A tyrosine sits on a strand of the transcriptional regulatory protein DoeX, beside a helix that mixes charged and hydrophobic side chains. Together, strand and helix form the site approached here by a nanobody, a single antibody domain with three binding loops, CDR1 to CDR3.

The target's sequence: MKLDRYDLKILEILSRDGRITKSKLAEAINLSVSPCWERVRRLEKAGVIEGYGARLNTDVLVKRTPVWVQIELKAHNAESFARFEALVHDTPEVTECVAVGGGVDYLVKFEATTIDTYQRLIDEWLVSDVGIERYFTYIVTKTVKRPSASISIDDLAT

The starting nanobody's sequence: QVQLAETGGGLVQPGGARTLSCAASESISNFKAMGWYRQAPGKPRELVAEIARSDFAAYGDSLKGRFTISRDNAANTVNLQMNNLAPEDTALYYCNARTYIDGYRVDYWGQGTQVTVSS

The predicted pose of the binder on its target:
């Protein structure tokens, strides 16, 4: 699917303000309302816009202690990786997991309501048949920067 | 320096039951997990059952719920209840305790106790 300059401007604006009115969005990209809205619907139908949602300040709503865990598996083969990754997918408290190079296999982010909950989860992982050889726990003391939802048109145009 | 002592082995008839017990030289709460492995002659050592400090338990696939692992903090033991024993359960059963030192897995092993199932 090829995006033109109007589509890119729509995406940029919606990434910052998903509640913008149809008339204000059309004005911002110099189109009339009907062609602007038709483009938005096309982007939604194509799956370029996956949905809309509020950004929540969860620090105010729920006290969670994020924990990052560095994981090294005993065996480095497809079966071992698949078993570990299935466990990750089956653990709702894990909100992020990436496979990495450079002497560690995975970085895993747990978001649990208490440290005790994290300890129970990692203990379960240690007795699961996933073969954890080494792990280090890093308790997050401060979130310095969060991922941004907004996108600049320069990022999209290149 | 960590010492594990297995008891409860011996000869048992098919269909019988037996409880293995493992005592540790230090508090069992000091380990991340404790459990049982077994090794029949000519076969690799395989997991029988393992219990985490949180009491979450995992079992080897071949055991089909016949075995139950439990922790007794007051007695400082980890116990394996084995039911409906068959000749294929004949093996040397080892107690294992696991911890992580400087992030690395460290396993401690007992000497093993023989379980022999014969008609």
């Amino acid at each position: 699917m090829k995006l033109d300059r109007y589509d890119l401007k729509i995406l940029e604006i919606l990434s910052r303000d998903g509640r913008i009115t149809k008339s204000k969005l059309a004005e911002a990209i110099n189109l009339s309302v009907s062609p602007c809205w038709e483009r938005v619907r096309r982007l939604e139908k194509a799956g370029v816009i996956e949905g809309y949602g509020a950004r929540l300040n969860t620090d105010v709503l729920v006290k969670r202690t994020p924990v990052w865990v560095q994981i090294e598996l005993k065996a480095h083969n497809a079966e071992s990786f698949a078993r570990f990754e299935a466990l990750v997918h089956d653990t709702p408290e894990v909100t992020e997991c990436v496979a990495v190079g450079g002497g560690v296999d995975y970085l895993v982010k747990f978001e649990a309501t208490t440290i005790d909950t994290y300890q129970r989860l990692i203990d379960e992982w240690l007795v699961s048949d996933v073969g954890i050889e080494r792990y280090f726990t890093y308790i997050v003391t401060k979130t310095v920067k969060r991922p941004s939802a907004s996108i600049s048109i320069d990022d999209l145009a290149t | 320096q960590v010492q594990l002592a297995e008891t409860g082995g011996g000869l048992v008839q098919p269909g019988g039951a037996r409880t293995l017990s493992c005592a540790a030289s230090e508090s069992i709460s000091n380990f991340k997990a404790m459990g049982w492995y077994r090794q029949a002659p000519g076969k690799p050592r395989e997991l029988v059952a393992e219990i985490a400090r949180s009491d979450f338990a995992a079992y080897g696939d071949s055991l089909k719920g016949r075995f139950t692992i439990s922790r007794d903090n007051a007695a400082n033991t980890v116990n394996l209840q084995m039911n409906n024993l068959a000749p294929e359960d004949t093996a040397l059963y080892y107690c294992n305790a696991r911890t992580y030192i400087d992030g690395y897995r460290v396993d401690y092993w007992g000497q093993g106790t023989q379980v022999t199932v014969s008609s």

Residues are numbered sequentially along each chain, not by an antibody scheme. All structures and outcomes here are computed predictions, untested by experiment. At the outset, the binder's CDR1 and CDR2 meet the target helix around Asp123 and Val127, while CDR3 pairs with the strand carrying the target's Tyr135. Each step makes substitutions in the incumbent, the best design so far.

In the computational model, do K32R, E50Q and Y100F together tighten or loosen the complex? They tighten it, and the variant becomes the incumbent. In CDR1, Arg32 keeps the lysine's salt bridge to target Asp123 and hydrogen bond to Tyr135 but leaves Leu126. In CDR2, Gln50 still rests on target Val127, while Ser54 eases off Arg120. In CDR3, Phe100 stays against target Leu126 and Tyr135 but cannot hydrogen-bond to the Ile132 backbone. With contacts only kept or lost, the gain has no evident source.

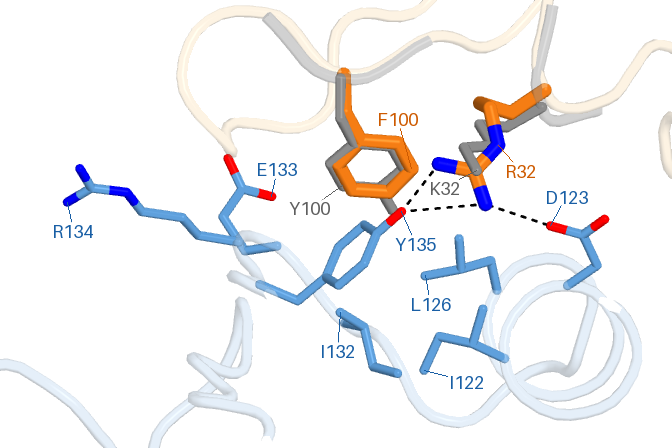
Y100F and K32R near target Asp123, Leu126 and Tyr135, with old side chains gray, new ones orange and target residues blue. Dashes in these pictures mark polar contacts in a single prediction; only those that persist from model to model count as bonds in the text.

True or false: would the F100Y variant be predicted to outperform the incumbent? False, the two would tie, so Phe100 stays. The restored hydroxyl bonds to the target's Ile132 backbone, and the ring still packs on Leu126 and Tyr135. That bond may only repay the cost of taking the hydroxyl out of water.

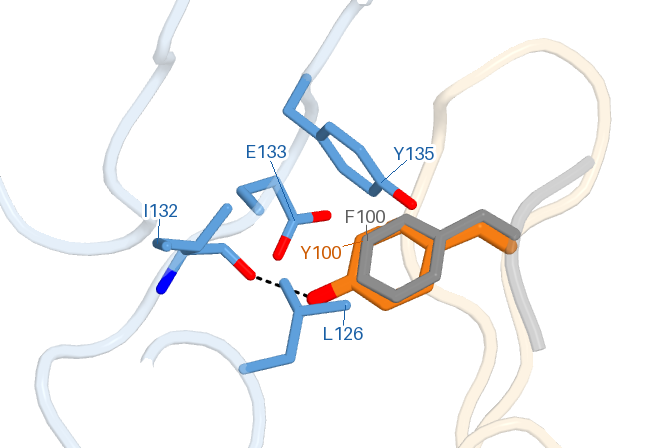
F100Y beside target Leu126, Ile132 and Tyr135.

What impact do A33Y, S54D and A58E have on predicted binding strength? It decreases sharply, and the incumbent stands. Beforehand, the binder's Ala33 grazes target Val127, Ser54 lies by Arg120 and Asp123, and Ala58 packs on Val127. The variant has no reliable placement, so its contacts cannot be read. A bulky ring and two new acids may suit this partly acidic, partly hydrophobic helix poorly.

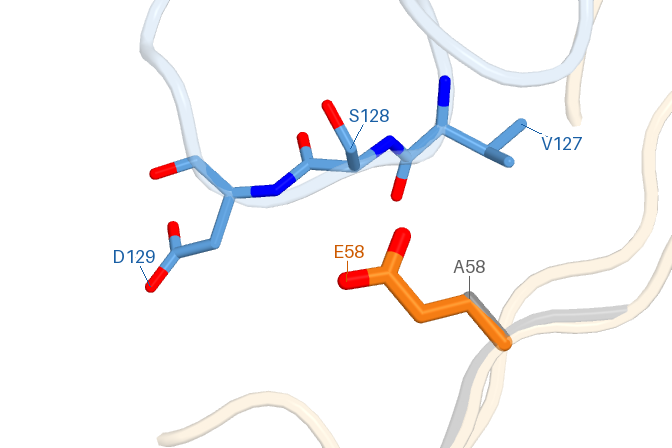
A58E near target Val127, Ser128 and Asp129, with the variant laid onto the incumbent's pose.

Assuming a variant with R32E, R98K and Y104N were built, would it be expected to beat the incumbent? Probably not; they would be even, and nothing is carried forward. Glu32 trades the bonds to target Asp123 and Tyr135 for packing on Leu126. In CDR3, Lys98 loses the arginine's bond to the target's Leu126 backbone, and Asn104 touches Arg134 without hydrogen-bonding. The binder's Arg105 gains a salt bridge to target Glu133, which may compensate, although it also nears the like charge of Lys74.

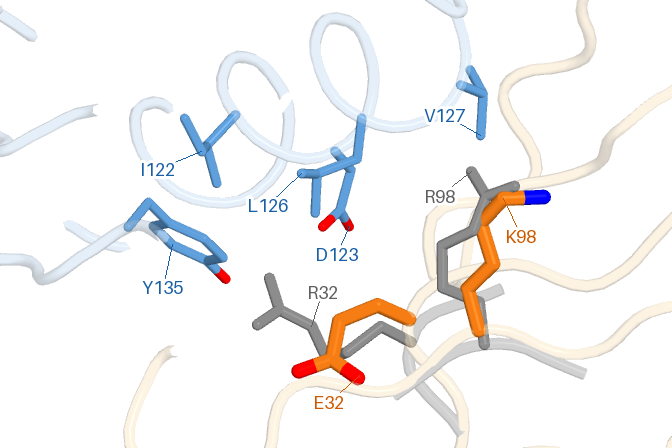
R32E and R98K near target Asp123, Leu126 and Tyr135.

Which is predicted to bind more strongly, the incumbent or a variant with R32K, S54K and F56Y? The incumbent does, and it stays. Lys32 holds the salt bridge to target Asp123 but drops the bond to Tyr135. Lys54 only brushes target Asp116, and Tyr56 packs on Glu124 and Val127 as the phenylalanine does. The missing bond, or a positive charge introduced near target Arg120, could be responsible.

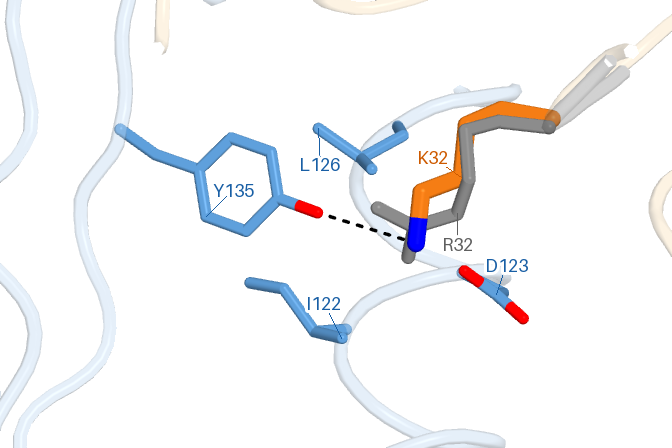
R32K beside target Asp123 and Tyr135.

Do A52T, A58V and R98F tighten or loosen the modelled complex? They tighten it, and all three enter the incumbent. Thr52 extends the alanine's contact with target Asp123 to Val127, and Val58 brings a larger side chain to that same valine. Phe98 exchanges a bond to the target's Leu126 backbone for packing on Leu126 and Val127. The binder's Ser54 returns to target Arg120, while its Arg105 stops packing on Glu133. Fuller burial of the helix's hydrophobic pair is a plausible reason, though no single substitution can take the credit.

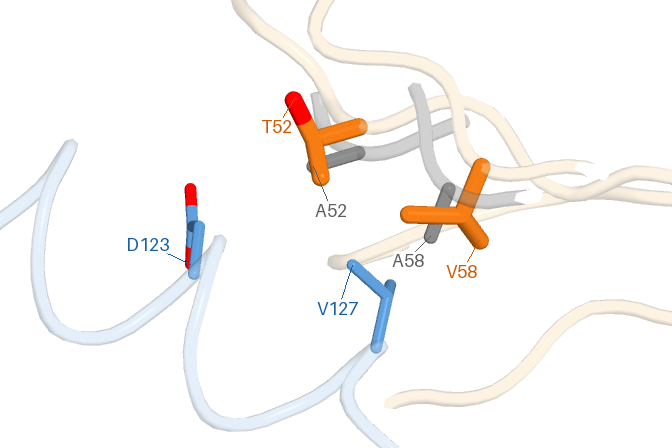
A52T and A58V around target Asp123 and Val127.

Is it true that Q50E would outperform the incumbent in the model? No, the two would tie, and Gln50 remains. Glutamine and glutamate have nearly the same shape and both pack on target Val127, so charge seems to matter little here.

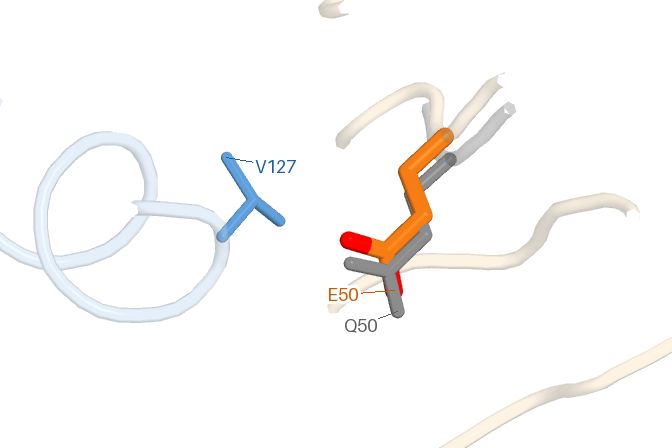
Q50E next to target Val127.

How do S54V, F100Y and G103E affect computed binding strength? It falls a long way, so the incumbent is kept. Val54 hardly reaches target Arg120, on which the serine packs, and Tyr100 regains the bond to Ile132. In CDR3, Glu103 keeps the glycine's backbone pairing with target Tyr135 and adds packing on Arg134 and Phe136. Since F100Y alone ties in an earlier step, suspicion falls on the other two. Added contacts do not guarantee a better prediction.

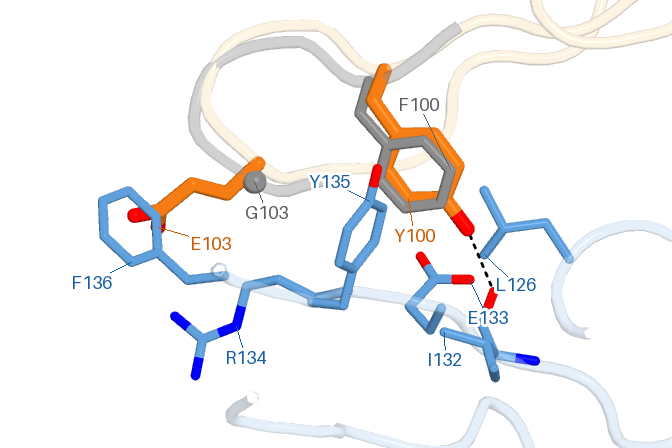
F100Y and G103E along target Ile132 to Phe136.

Would a nanobody built with R53K, F100E and Y104F be expected to beat the incumbent? Probably not; it would fall far short and is set aside. In CDR2, Lys53 loses the arginine's salt bridge to target Asp123. Glu100 touches target Tyr135 but leaves Leu126, and Phe104 packs on Arg134 without the tyrosine's hydrogen bond. The binder's Asp102 gains a backbone hydrogen bond to target Arg134. Replacing a ring with a charge beside a leucine is likely costly, as the lost salt bridge may be.

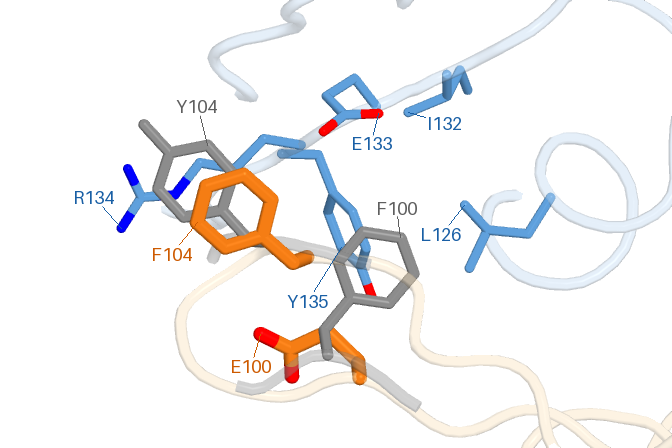
F100E and Y104F near target Leu126, Arg134 and Tyr135.

Ranked against the incumbent, does a variant with R32H, S54T and F98R look stronger or weaker? The incumbent is predicted to bind much more strongly and holds its place. His32 bonds to target Tyr135 and packs on Leu126 but forms no salt bridge with Asp123. Thr54 stays on target Arg120. Arg98 recovers its bond to the target's Leu126 backbone at the expense of packing on Leu126 and Val127, and that lost hydrophobic cover may explain part of the drop.

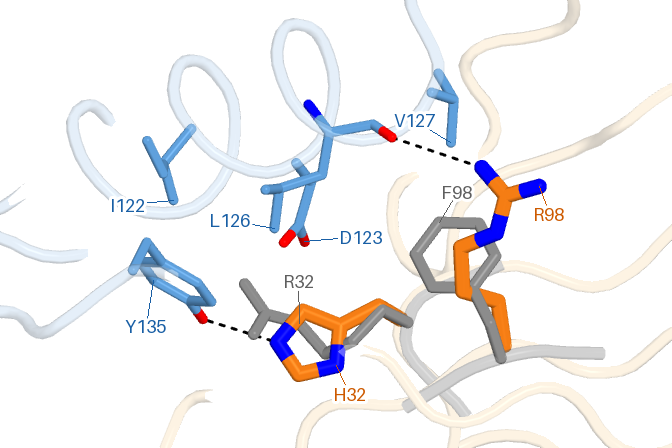
R32H and F98R near target Asp123, Leu126, Val127 and Tyr135.

In the model, is the complex tighter or looser with A33H, S54N and F100K? It is far looser, and none of them is kept. In the incumbent, these positions lie by target Val127, Arg120 and the Leu126–Tyr135 pair, respectively. The variant finds no dependable pose, so any explanation is tentative, but lysine is a poor chemical match for the surface that the binder's Phe100 covers.

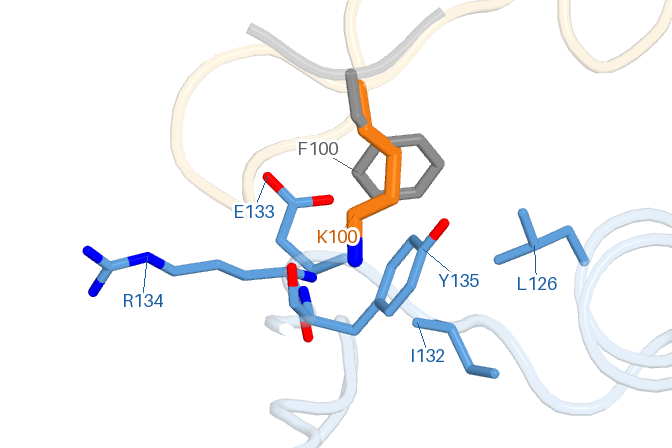
F100K near target Leu126 and Tyr135, with the variant laid onto the incumbent's pose.

True or false: would T52K, F56K and Y104W together be predicted to outperform the incumbent? False, they would underperform, and the incumbent stays. Lys52 retains only target Val127, Lys56 makes no lasting contact, and Trp104 packs on Arg134 without a hydrogen bond. The binder's Gln50, Arg53 and Ser54 also lose their contacts with the helix, although its Phe100 and Arg105 gain packing on target Ile132 and Glu133. The losses cluster in CDR2, which points toward the two lysines.

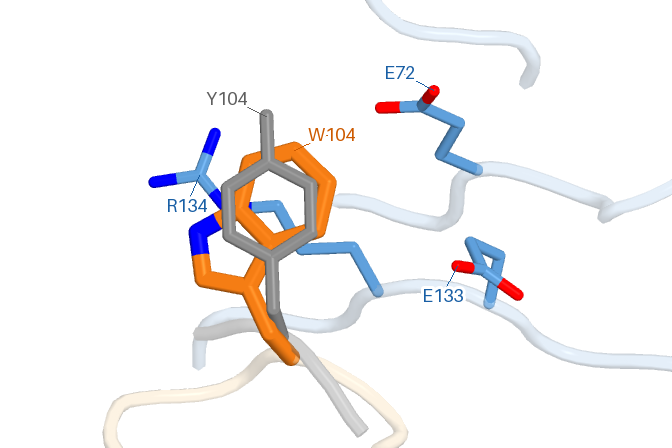
Y104W near target Glu72, Glu133 and Arg134.

What do S54L, F56L and D102A do to predicted binding strength? It decreases greatly, and the variant is dropped. Leu54 only skims target Gln119, Arg120 and Asp123, while Leu56 keeps Glu124 but loses Val127. Ala102, like the aspartate, lies at the fringe of target Arg134 and Phe136. The binder's Arg53 loses its salt bridge to target Asp123, again suggesting a poorer fit for CDR2.

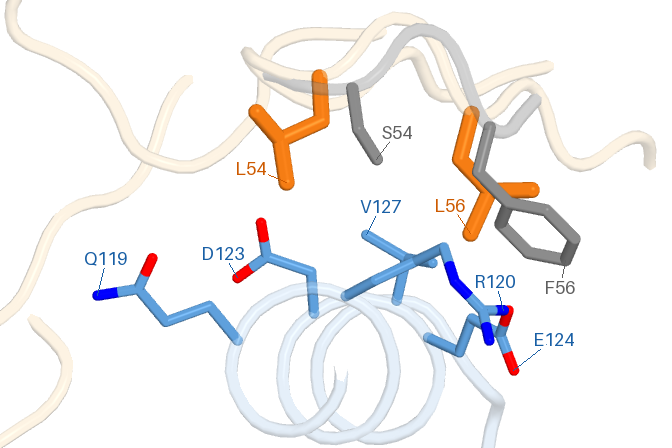
F56L and S54L facing target Arg120, Asp123, Glu124 and Val127.

If the F56V variant were built, would it be expected to beat the incumbent? Probably not; it would fall short, so Phe56 remains. Valine touches target Glu124 but no longer reaches Val127. The binder's Ser54 gains a hydrogen bond to target Asp123, while its Arg53 loses the salt bridge there. This lone substitution suggests that the ring's reach matters, perhaps also in seating the loop.

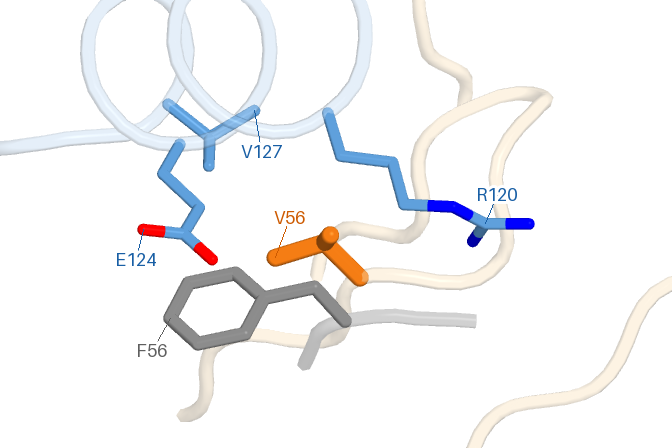
F56V beside target Glu124 and Val127.

Which ranks higher for predicted binding, a variant with R32Q, V58G and Y104F or the incumbent? The incumbent, by a wide margin, and it is retained. The variant cannot be placed with confidence, so only the chemistry offers clues. Glutamine lacks the charge that pairs with target Asp123, glycine has no side chain for Val127, and phenylalanine has no hydroxyl for Arg134.

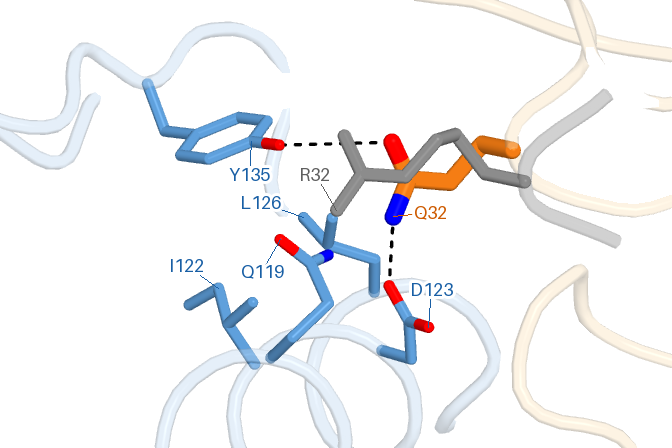
R32Q near target Asp123, Leu126 and Tyr135.

Do R32K, Q50E and T52A tighten or loosen the computed complex? They loosen it, leaving the incumbent in place. Lys32 keeps the bonds to target Asp123 and Tyr135 and adds Leu126, Glu50 stays on Val127, and Ala52 touches Val127 but loses Asp123. Because Q50E alone ties, the likelier causes are the lysine and the smaller side chain at binder position 52.

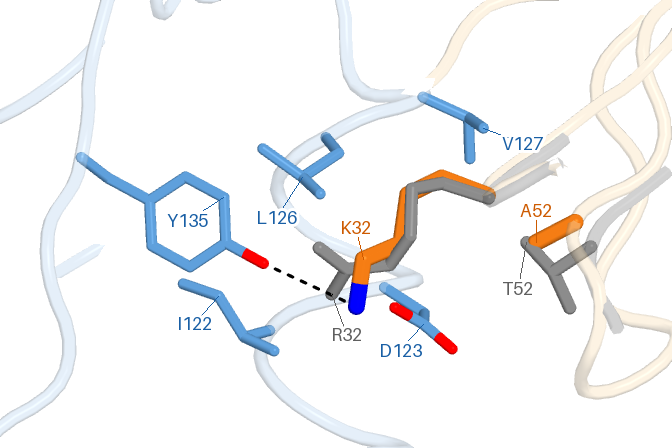
R32K and T52A near target Asp123, Leu126, Val127 and Tyr135.

Is it true that G103S would be predicted to outperform the incumbent? No, they would tie, and Gly103 stays. Serine preserves the backbone hydrogen bond with target Tyr135 and adds a contact with Phe136. A small side chain evidently fits here but seems to contribute little.

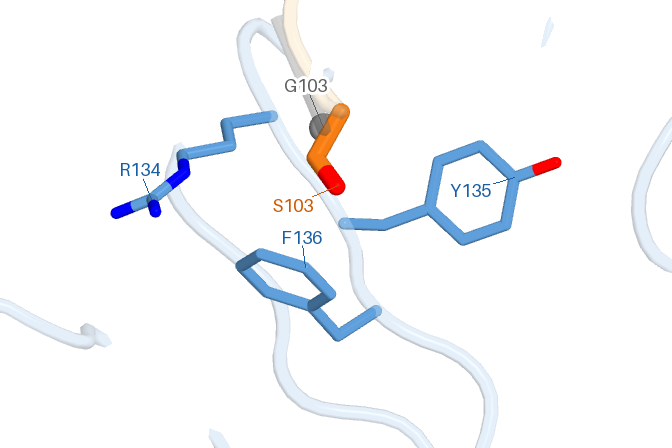
G103S beside target Tyr135 and Phe136.

What is the impact of Y104W alone on predicted binding strength? It increases, and the variant becomes the incumbent. Tryptophan gives up the tyrosine's hydrogen bond to target Arg134 but packs on both Glu133 and Arg134. Its broader ring probably covers these long side chains better. The earlier setback involving Y104W therefore seems to come from the accompanying lysines.

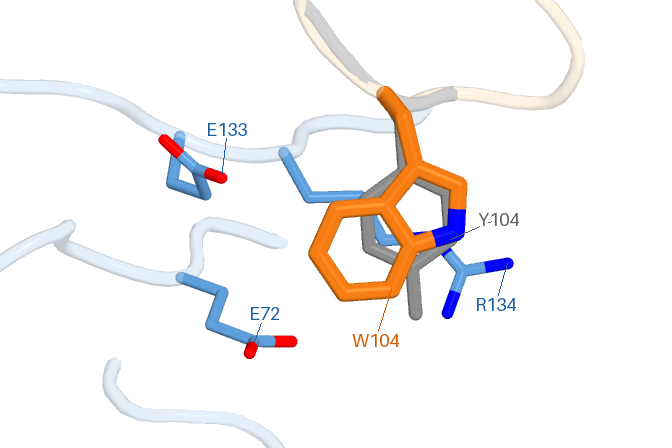
Y104W against target Glu133 and Arg134, with Glu72 nearby.

The best design overall carries K32R, E50Q, A52T, A58V, R98F, Y100F and Y104W. It is predicted to bind far better than the starting nanobody, with moderate confidence in the modelled interface.

Its sequence: QVQLAETGGGLVQPGGARTLSCAASESISNFRAMGWYRQAPGKPRELVAQITRSDFAVYGDSLKGRFTISRDNAANTVNLQMNNLAPEDTALYYCNAFTFIDGWRVDYWGQGTQVTVSS

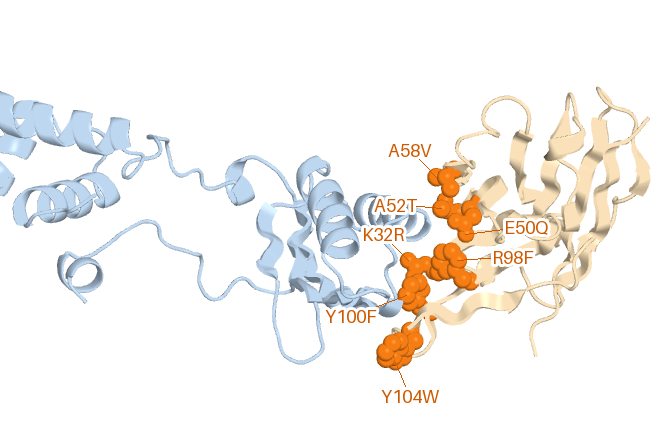
The whole final complex, with the target pale blue, the binder pale orange and side chains that differ from the start as orange spheres.

What does this target want from a binder? The predictions favor hydrophobic cover for its Leu126 and Val127, supplied by aromatic rings at binder positions 56, 98 and 100 and the compact Thr52 and Val58. The binder's Arg32 and Arg53 pair with target Asp123, although one variant ties without the first of these bridges. Along the target's strand, the predictions favor backbone pairing through binder residues 103 and 105, with glycine or serine at 103 and tryptophan at 104. Binder position 50 accepts glutamine or glutamate, and a hydroxyl at 100 brings no gain.

The predictions disfavor shrinking the binder's Phe56. Variants that put a charge at binder position 100, enlarge Ala33 or replace Ser54 also all fall short, but those substitutions always come with others, so the warnings are less certain.